Side-chain swaps in an antibody Fv against an ArsR family regulator

The target was an ArsR family transcriptional regulator from Seleniivibrio: MTQLDSAVEIIKSIADRNRMRILLMLNKRPMCVCELDAVLGIALSTISAHLKQMRSAGVITSEKDGRWVIYRISDDTSIRTIVSSLSGQLYDDTQVVEDLKMIDGISREECAKK

The starting Fv, numbered sequentially along each chain: VH: QVQLKQSDAELVKPGASVKISCKASGYTFTDRLMHWVKQKPEQGLDWIGYINPDSGDTKYNEKFKDKVTLTADKSSSTASMHLNSLTSEDSAVYFCKRHALFTTYWGQGTTLTVSS VL: DILMTQSHKFMSTSVGDRVSITCKASQDLEYNVAWYQQKPGRSPKVLIYSASLRHTGVPDRFTGSGSGTDFTLTISNVQSEDLTDYFCQQQFDPSLTFGVGTKLELK

The two are predicted to dock like this:
């Protein structure tokens, strides 16, 4: 796989409205699927497919913390640079502002009660 | 192309109220927050707050919370700032602004003079 | 709130010199800082966004640098029209904050 092929896969993995929203939320803090669902309000199977695409491209990583799977932005410098640039361009977007405001009031403990 | 056109300068008496407007064109009004900024002569920029034109939600700098009310009218693509109980400390230039990809847009400024 | 500190309100310089204006953030912003120029009676004009990227039409003598908490606007070969006000702004949080500004004056 060439460097060009890898770059294309990275861009494709975030070239979707909801995957971009996931990216920018995870840029704020690590999150589990139920926290992402609390903001997005779409089918869980769709969220899982988005996360799989993003993880397969190396944009996000996951780890277990007890019974939760926690997703985070990759530590790769190239990925962090791309995400930082997108964040600085979109910090004022009305959907992104609302998404980030919602995650301040959400925890995995609260999500688990649902 | 993108334009933020603000209402004309105001000369008002202490204790009155005033409404400053900012009409947006050249983009989808509801896609970006509209910010308001105060600048007194020879001073820096002081953020007043924002309005989300889609939802109507606002956030205010605490120092302006009791002075300012922000509104937005989707049908006219106009954001407005209402200032109450005016004093000489409110004399300033007021700007609306928005962020965009790779740039920022500012209104031309509205000068408010509060004079007895 | 994110505090943006410009430590010098005034700086004296001469035409042809190089001057650096600093801005310090109260938290890590990565690269999310803009620099503005403002002439008397005018709206601010963006010079630099994302810490180092020049806005279209901004002369090469304006250079932005830094990341994290420490940011610098450098003006090389200062021209007479550059003797005006400069502000940093964080582009990280929609609760906007600005530096107090730095006025460049003729020495």
């Amino acid at each position: 796989m060439t460097q060009l092929d890898s770059a294309v896969e990275i861009i494709k993995s975030i070239a979707d409205r909801n995957r971009m929203r996931i990216l920018l939320m995870l840029n704020k803090r690590p999150m589990c699927v139920c926290e992402l669902d609390a903001v997005l309000g779409i089918a869980l199977s769709t969220i899982s497919a988005h996360l799989k695409q993003m993880r397969s491209a190396g944009v996000i990583t996951s780890e277990k913390d007890g019974r939760w799977v926690i997703y985070r932005i990759s530590d790769d410098t190239s990925i962090r640079t791309i995400v930082s640039s997108l964040s600085g361009q979109l910090y004022d977007d009305t959907q992104v502002v609302e998404d980030l405001k919602m995650i301040d009031g959400i925890s995995r403990e609260e999500c688990a009660k649902k | 192309q993108v334009q933020l056109k603000q209402s004309d300068a105001e000369l008002v008496k202490p204790g009155a109220s005033v409404k400053i407007s900012c009409k947006a064109s050249g983009y989808t009004f509801t896609d970006r927050l509209m910010h308001w900024v105060k600048q007194k002569p020879e001073q820096g920029l002081d953020w007043i707050g924002y309005i989300n034109p889609d939802s109507g939600d606002t956030k205010y700098n605490e120092k302006f919370k009791d002075k300012v009310t922000l509104t937005a009218d989707k049908s006219s693509s106009t954001a407005s700032m209402h200032l109450n109980s005016l004093t000489s400390e409110d004399s300033a230039v007021y700007f609306c602004k928005r962020h965009a990809l790779f740039t920022t847009y500012w209104g031309q400024g509205t000068t408010l003079t509060v004079s007895s | 709130d994110i505090l943006m500190t410009q430590s010098h309100k005034f700086m004296s310089t001469s035409v042809g010199d190089r001057v650096s204006i600093t801005c310090k953030a109260s938290q890590d912003l990565e690269y999310n800082v803009a620099w503005y120029q403002q002439k008397p009676g005018r709206s601010p004009k963006v010079l630099i966004y994302s810490a180092s990227l020049r806005h279209t039409g901004v002369p090469d003598r304006f250079t932005g640098s830094g990341s994290g908490t420490d940011f610098t606007l450098t003006i090389s070969n200062v021209q007479s029209e550059d003797l005006t006000d400069y502000f940093c702004q964080q582009q990280f949080d929609p609760s906007l904050t600005f530096g107090v500004g730095t006025k460049l004056e003729l020495k």

All structures and changes in binding described here were computed, not measured.

The first variant was heavy D57E, in CDR-H2, where the aspartate formed a salt bridge with target K101 but lay near the like-charged E98. Predicted binding was essentially unchanged, so the starting design remained the parent. The glutamate could not be placed reliably; keeping the charge may have preserved both attraction and repulsion.

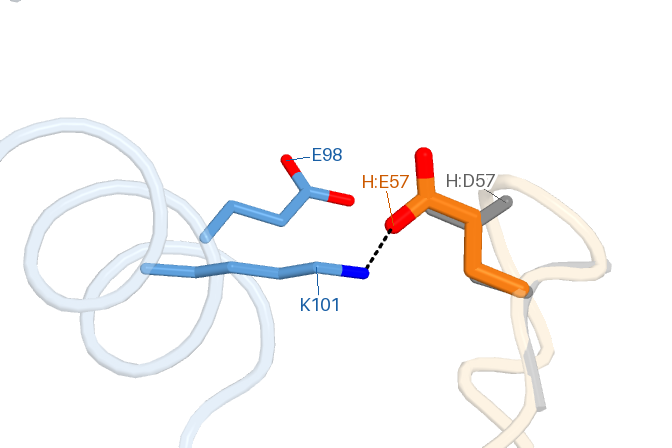
Heavy D57E near target E98 and K101, with the old side chain gray, the new one orange and target residues blue. The close-ups each come from a single predicted structure, whose polar contacts are dashed; the text follows the consensus of the predictions, so the two can differ.

Light L96F replaced a CDR-L3 leucine that packed against Y91, in a target loop. This variant was a poorer predicted binder. Its pose was uncertain, but a rigid ring may have been too bulky there.

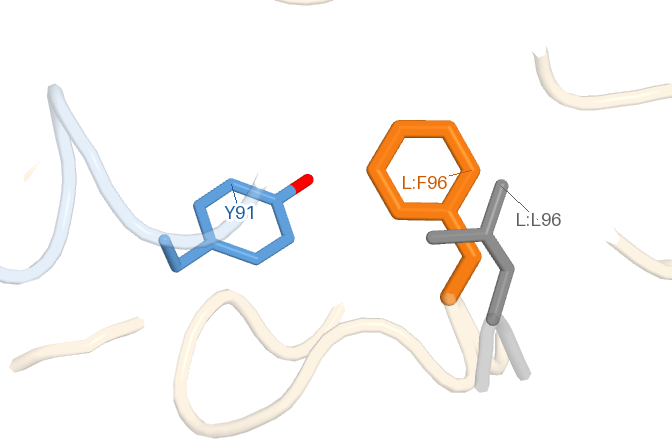
Light L96F beside target Y91.

Light P94M changed a nearby proline that also rested on target Y91. It made a poorer predicted binder, again without a dependable pose. Proline restricts the backbone, so methionine may have loosened CDR-L3.

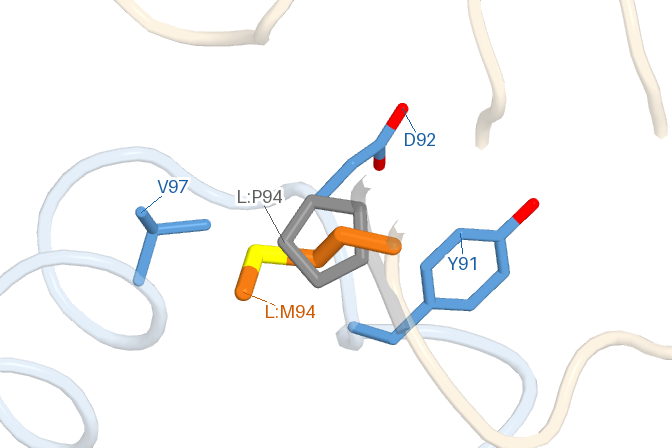
Light P94M with target Y91, D92 and V97.

In CDR-H1, heavy L33H replaced a leucine that packed on target D92 and V97 and made a backbone hydrogen bond with D92. Predicted binding stayed about level, and the parent was kept. Histidine hydrogen-bonded to D92 and added packing on target T94, but heavy T30 and D31 lost their bonds to T94. Gains and losses may have cancelled.

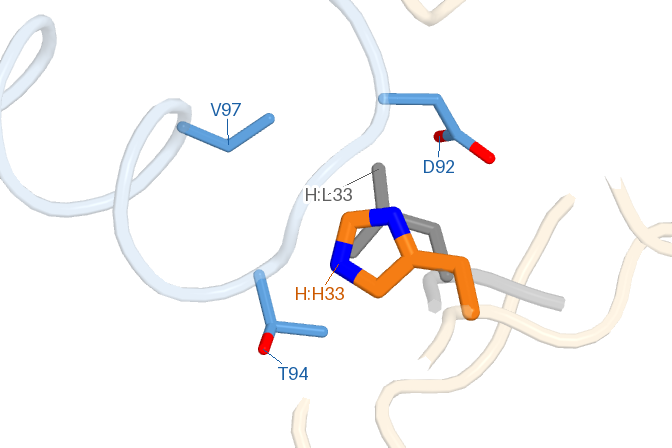
Heavy L33H with target D92, T94 and V97.

Heavy N52D altered a CDR-H2 asparagine that packed on target T94 and hydrogen-bonded to E98. The result was a poorer predicted binder. No trustworthy pose emerged, though a carboxylate would be expected to repel E98.

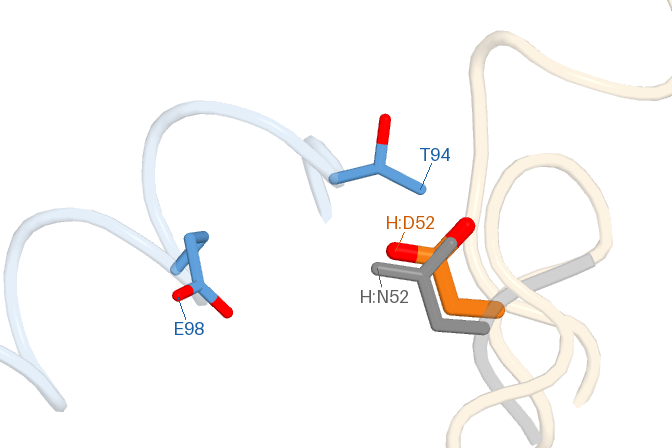
Heavy N52D near target T94 and E98.

Heavy H99N, in CDR-H3, replaced a histidine that lay against target Q89 and Y91 and hydrogen-bonded to G88 and D92. This was a better predicted binder and became the parent. Asparagine hydrogen-bonded to Y91 and D92 and packed on D92. The compact amide probably suited this loop, even though heavy T30 and D31 let go of target T94, and heavy R32 of target D93.

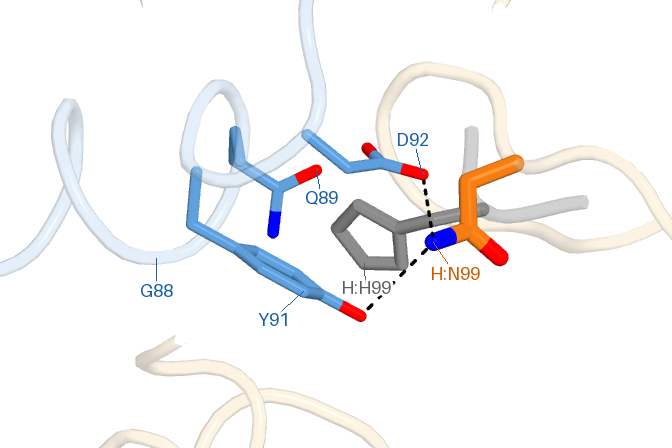
Heavy H99N with target G88, Q89, Y91 and D92.

Next came heavy L33A + heavy A100K + light E30N. The leucine had packed on target D92 and T94, the alanine had grazed Q89, and the CDR-L1 glutamate had packed and hydrogen-bonded with S84, in a target helix. Together they gave a better predicted binder, and all were carried forward. Heavy A33 bonded backbone to backbone with D92, heavy K100 found no stable partner, and light N30 bonded to the target R80 backbone. Heavy T30 and D31 regained T94. A smaller side chain may have let CDR-H1 settle, but this variant could not apportion credit.

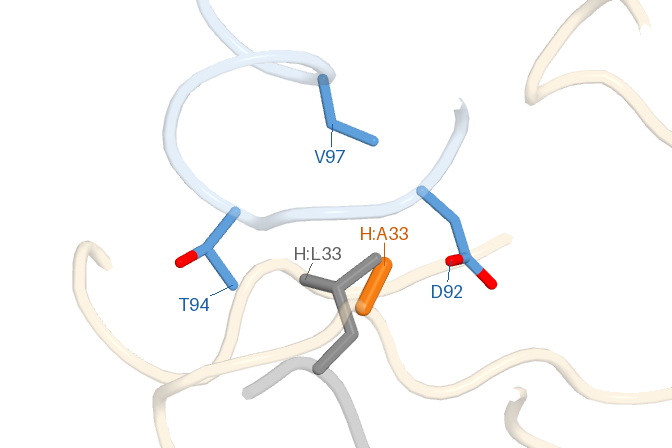
Heavy L33A with target D92, T94 and V97.

Heavy R32M removed a CDR-H1 arginine that now formed a salt bridge with target D92 and a hydrogen bond to the Q89 backbone. The variant was a poorer predicted binder. Methionine packed on target D92 and D93 but made neither polar contact, suggesting that this acidic loop favored a positive partner.

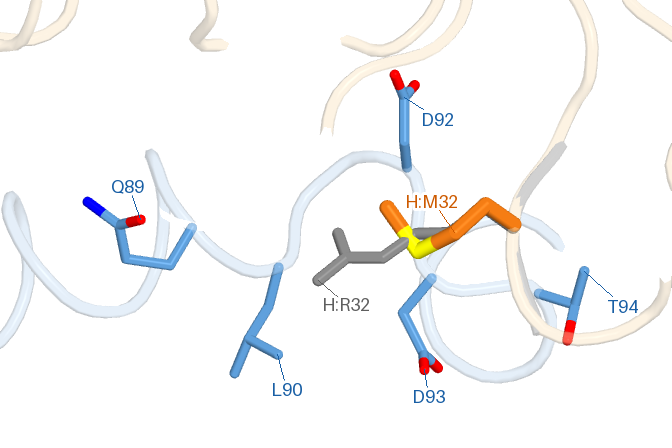
Heavy R32M with target Q89, D92 and D93.

At heavy K59N, in CDR-H2, the lysine had formed a salt bridge with target D104. A poorer predicted binder resulted. Asparagine made no lasting contact, probably lacking both the reach and the charge.

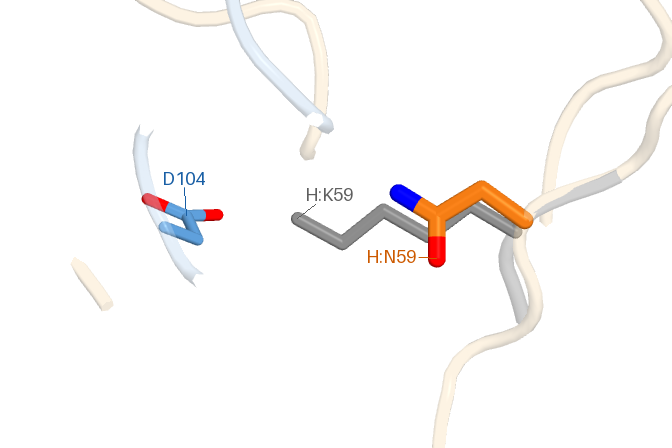
Heavy K59N near target D104.

Light D93N neutralized a CDR-L3 aspartate paired with target K28. It was a poorer predicted binder than the parent. Asparagine only brushed K28 and Y91; since the two side chains are similar in size, the lost charge was the likely cause.

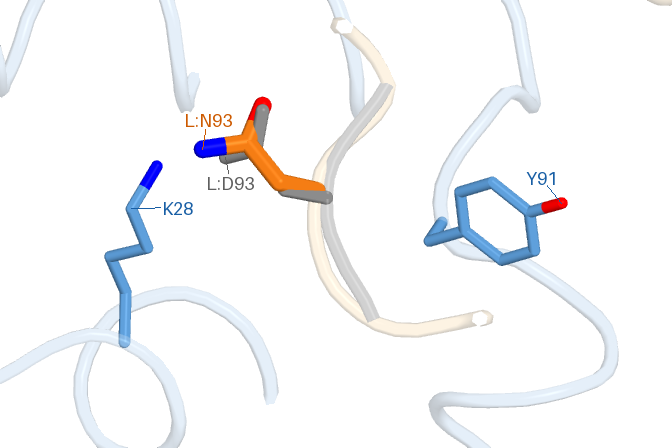
Light D93N with target K28 and Y91.

Heavy D31S + heavy N99T + light D93Y changed residues that had held, respectively, the target's T94 backbone, Y91 and D92, and K28. The combination was a much poorer predicted binder. Serine kept the backbone bond, threonine bonded to D92 but no longer to Y91, and tyrosine packed on K28 and bonded to its backbone. Losing the K28 salt bridge again probably contributed, though no single swap could be blamed.

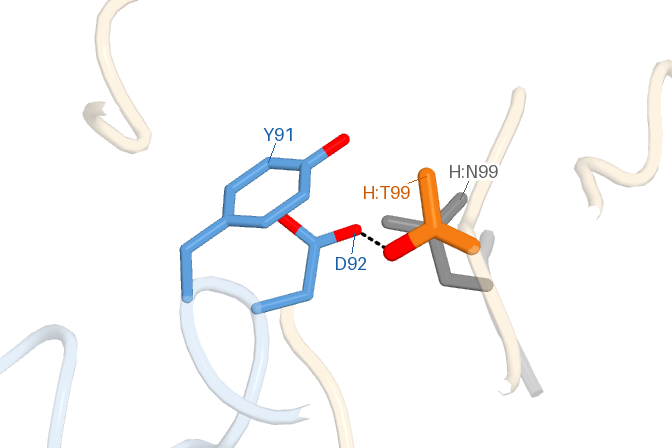
Heavy N99T with target Y91 and D92.

Light N32Q lengthened a CDR-L1 asparagine that packed against and hydrogen-bonded to target S84. This produced a poorer predicted binder. Glutamine still touched S84 but bonded to target N27 and S87 instead, so the shorter reach to S84 seemed preferable.

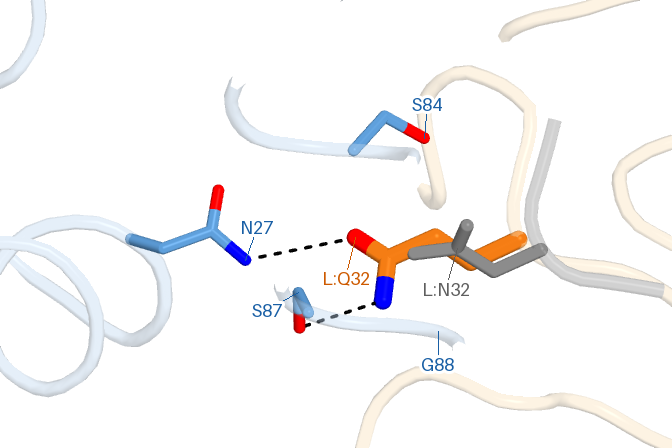
Light N32Q with target N27, S84 and S87.

Light F92L replaced a CDR-L3 phenylalanine lying against target K28. The swap left a poorer predicted binder. Leucine merely skimmed target N27, S87 and Y91, presumably missing the broad face that a ring offers to lysine's aliphatic stem.

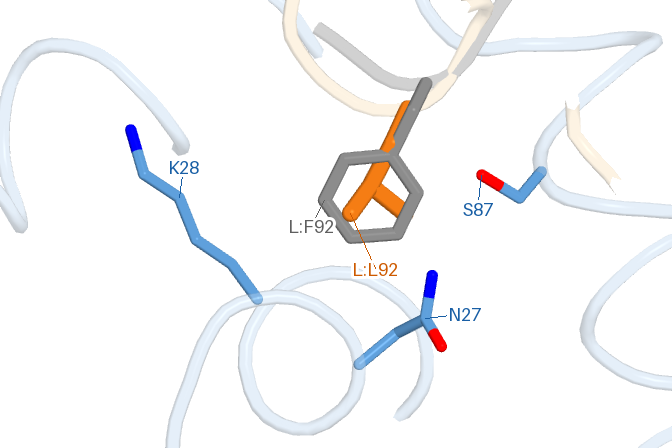
Light F92L with target N27, K28 and S87.

Heavy L101N changed a CDR-H3 leucine that packed on target Q89. It was a much better predicted binder and became the parent. Asparagine hardly touched target G88 and Q89, while heavy F102 gained packing on S85 and lost its backbone bond to Q89. These contacts did not readily explain so large a gain; a smaller polar residue may have let the loop sit more comfortably.

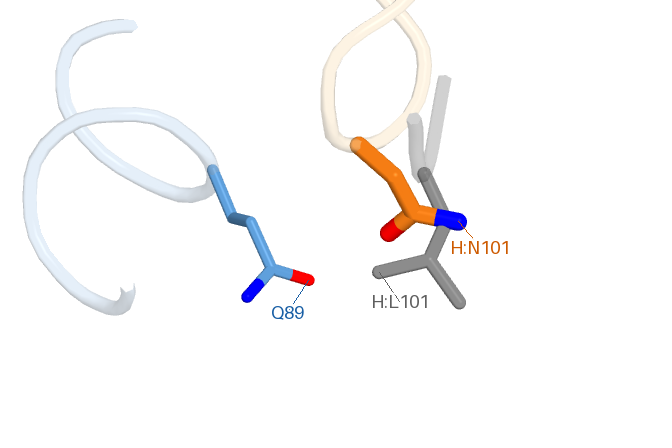
Heavy L101N beside target Q89.

Light N30E restored the original glutamate where asparagine had bonded to the target R80 backbone and packed on S84. This was a much poorer predicted binder. Glutamate formed a salt bridge with R80, but light D28 lost its own, and light N32 lost its bond to the S84 backbone. The new pairing apparently displaced better ones, which suggested that light E30N had contributed to the earlier combined gain.

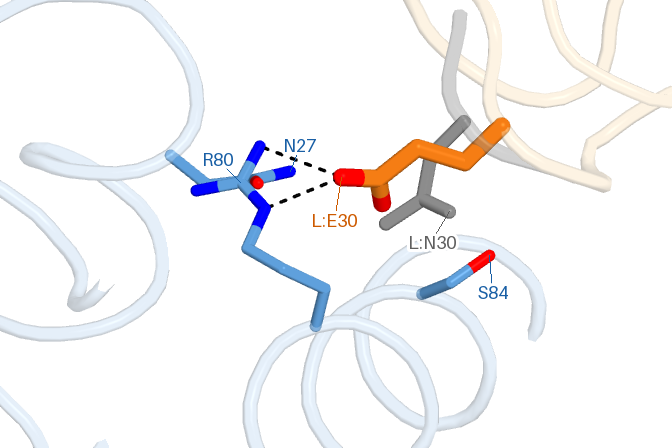
Light N30E with target N27, R80 and S84.

In heavy T30L + heavy Y50F + light N30G, the threonine had bonded through its backbone to target T94, the tyrosine had packed on V97, and the asparagine had held R80 and S84. The variant was a poorer predicted binder. Both heavy positions kept those contacts, but glycine scarcely reached S84, and heavy D57 pressed against the like-charged target E98. Losing the asparagine was a plausible cause, though not an isolated one.

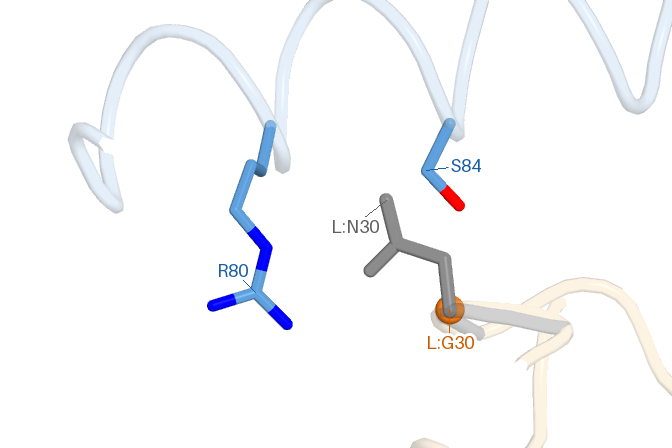
Light N30G with target R80 and S84.

The best design, a much better predicted binder than the start and with a confidently modelled interface, carried heavy L33A + H99N + A100K + L101N and light E30N: VH: QVQLKQSDAELVKPGASVKISCKASGYTFTDRAMHWVKQKPEQGLDWIGYINPDSGDTKYNEKFKDKVTLTADKSSSTASMHLNSLTSEDSAVYFCKRNKNFTTYWGQGTTLTVSS VL: DILMTQSHKFMSTSVGDRVSITCKASQDLNYNVAWYQQKPGRSPKVLIYSASLRHTGVPDRFTGSGSGTDFTLTISNVQSEDLTDYFCQQQFDPSLTFGVGTKLELK

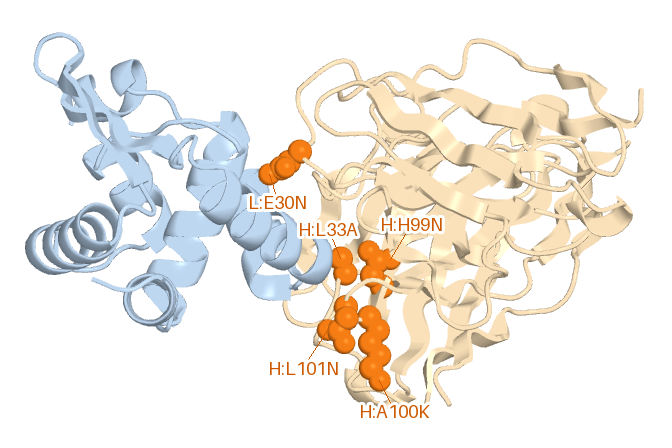
The final complex, with the target pale blue, the binder pale orange and side chains that differ from the start as orange spheres.

Against this target, the predictions favored gripping the Y91–T94 loop with backbone bonds from CDR-H1, a positive heavy R32 and a compact amide at heavy N99, while light P94 and L96 packed on Y91. On the neighboring helix, they favored short amides at light N30 and N32 for target R80 and S84, and asparagine over leucine at heavy 101, near Q89. Elsewhere they favored heavy K59 opposite target D104, and both the acidic light D93 and the aromatic light F92 at target K28.

They disfavored neutralizing those charge pairs, adding an acid near target E98, enlarging the light-chain residues around Y91 and lengthening the side chains facing S84. Even a new salt bridge, as with light E30, could accompany weaker predicted binding when neighboring contacts were lost.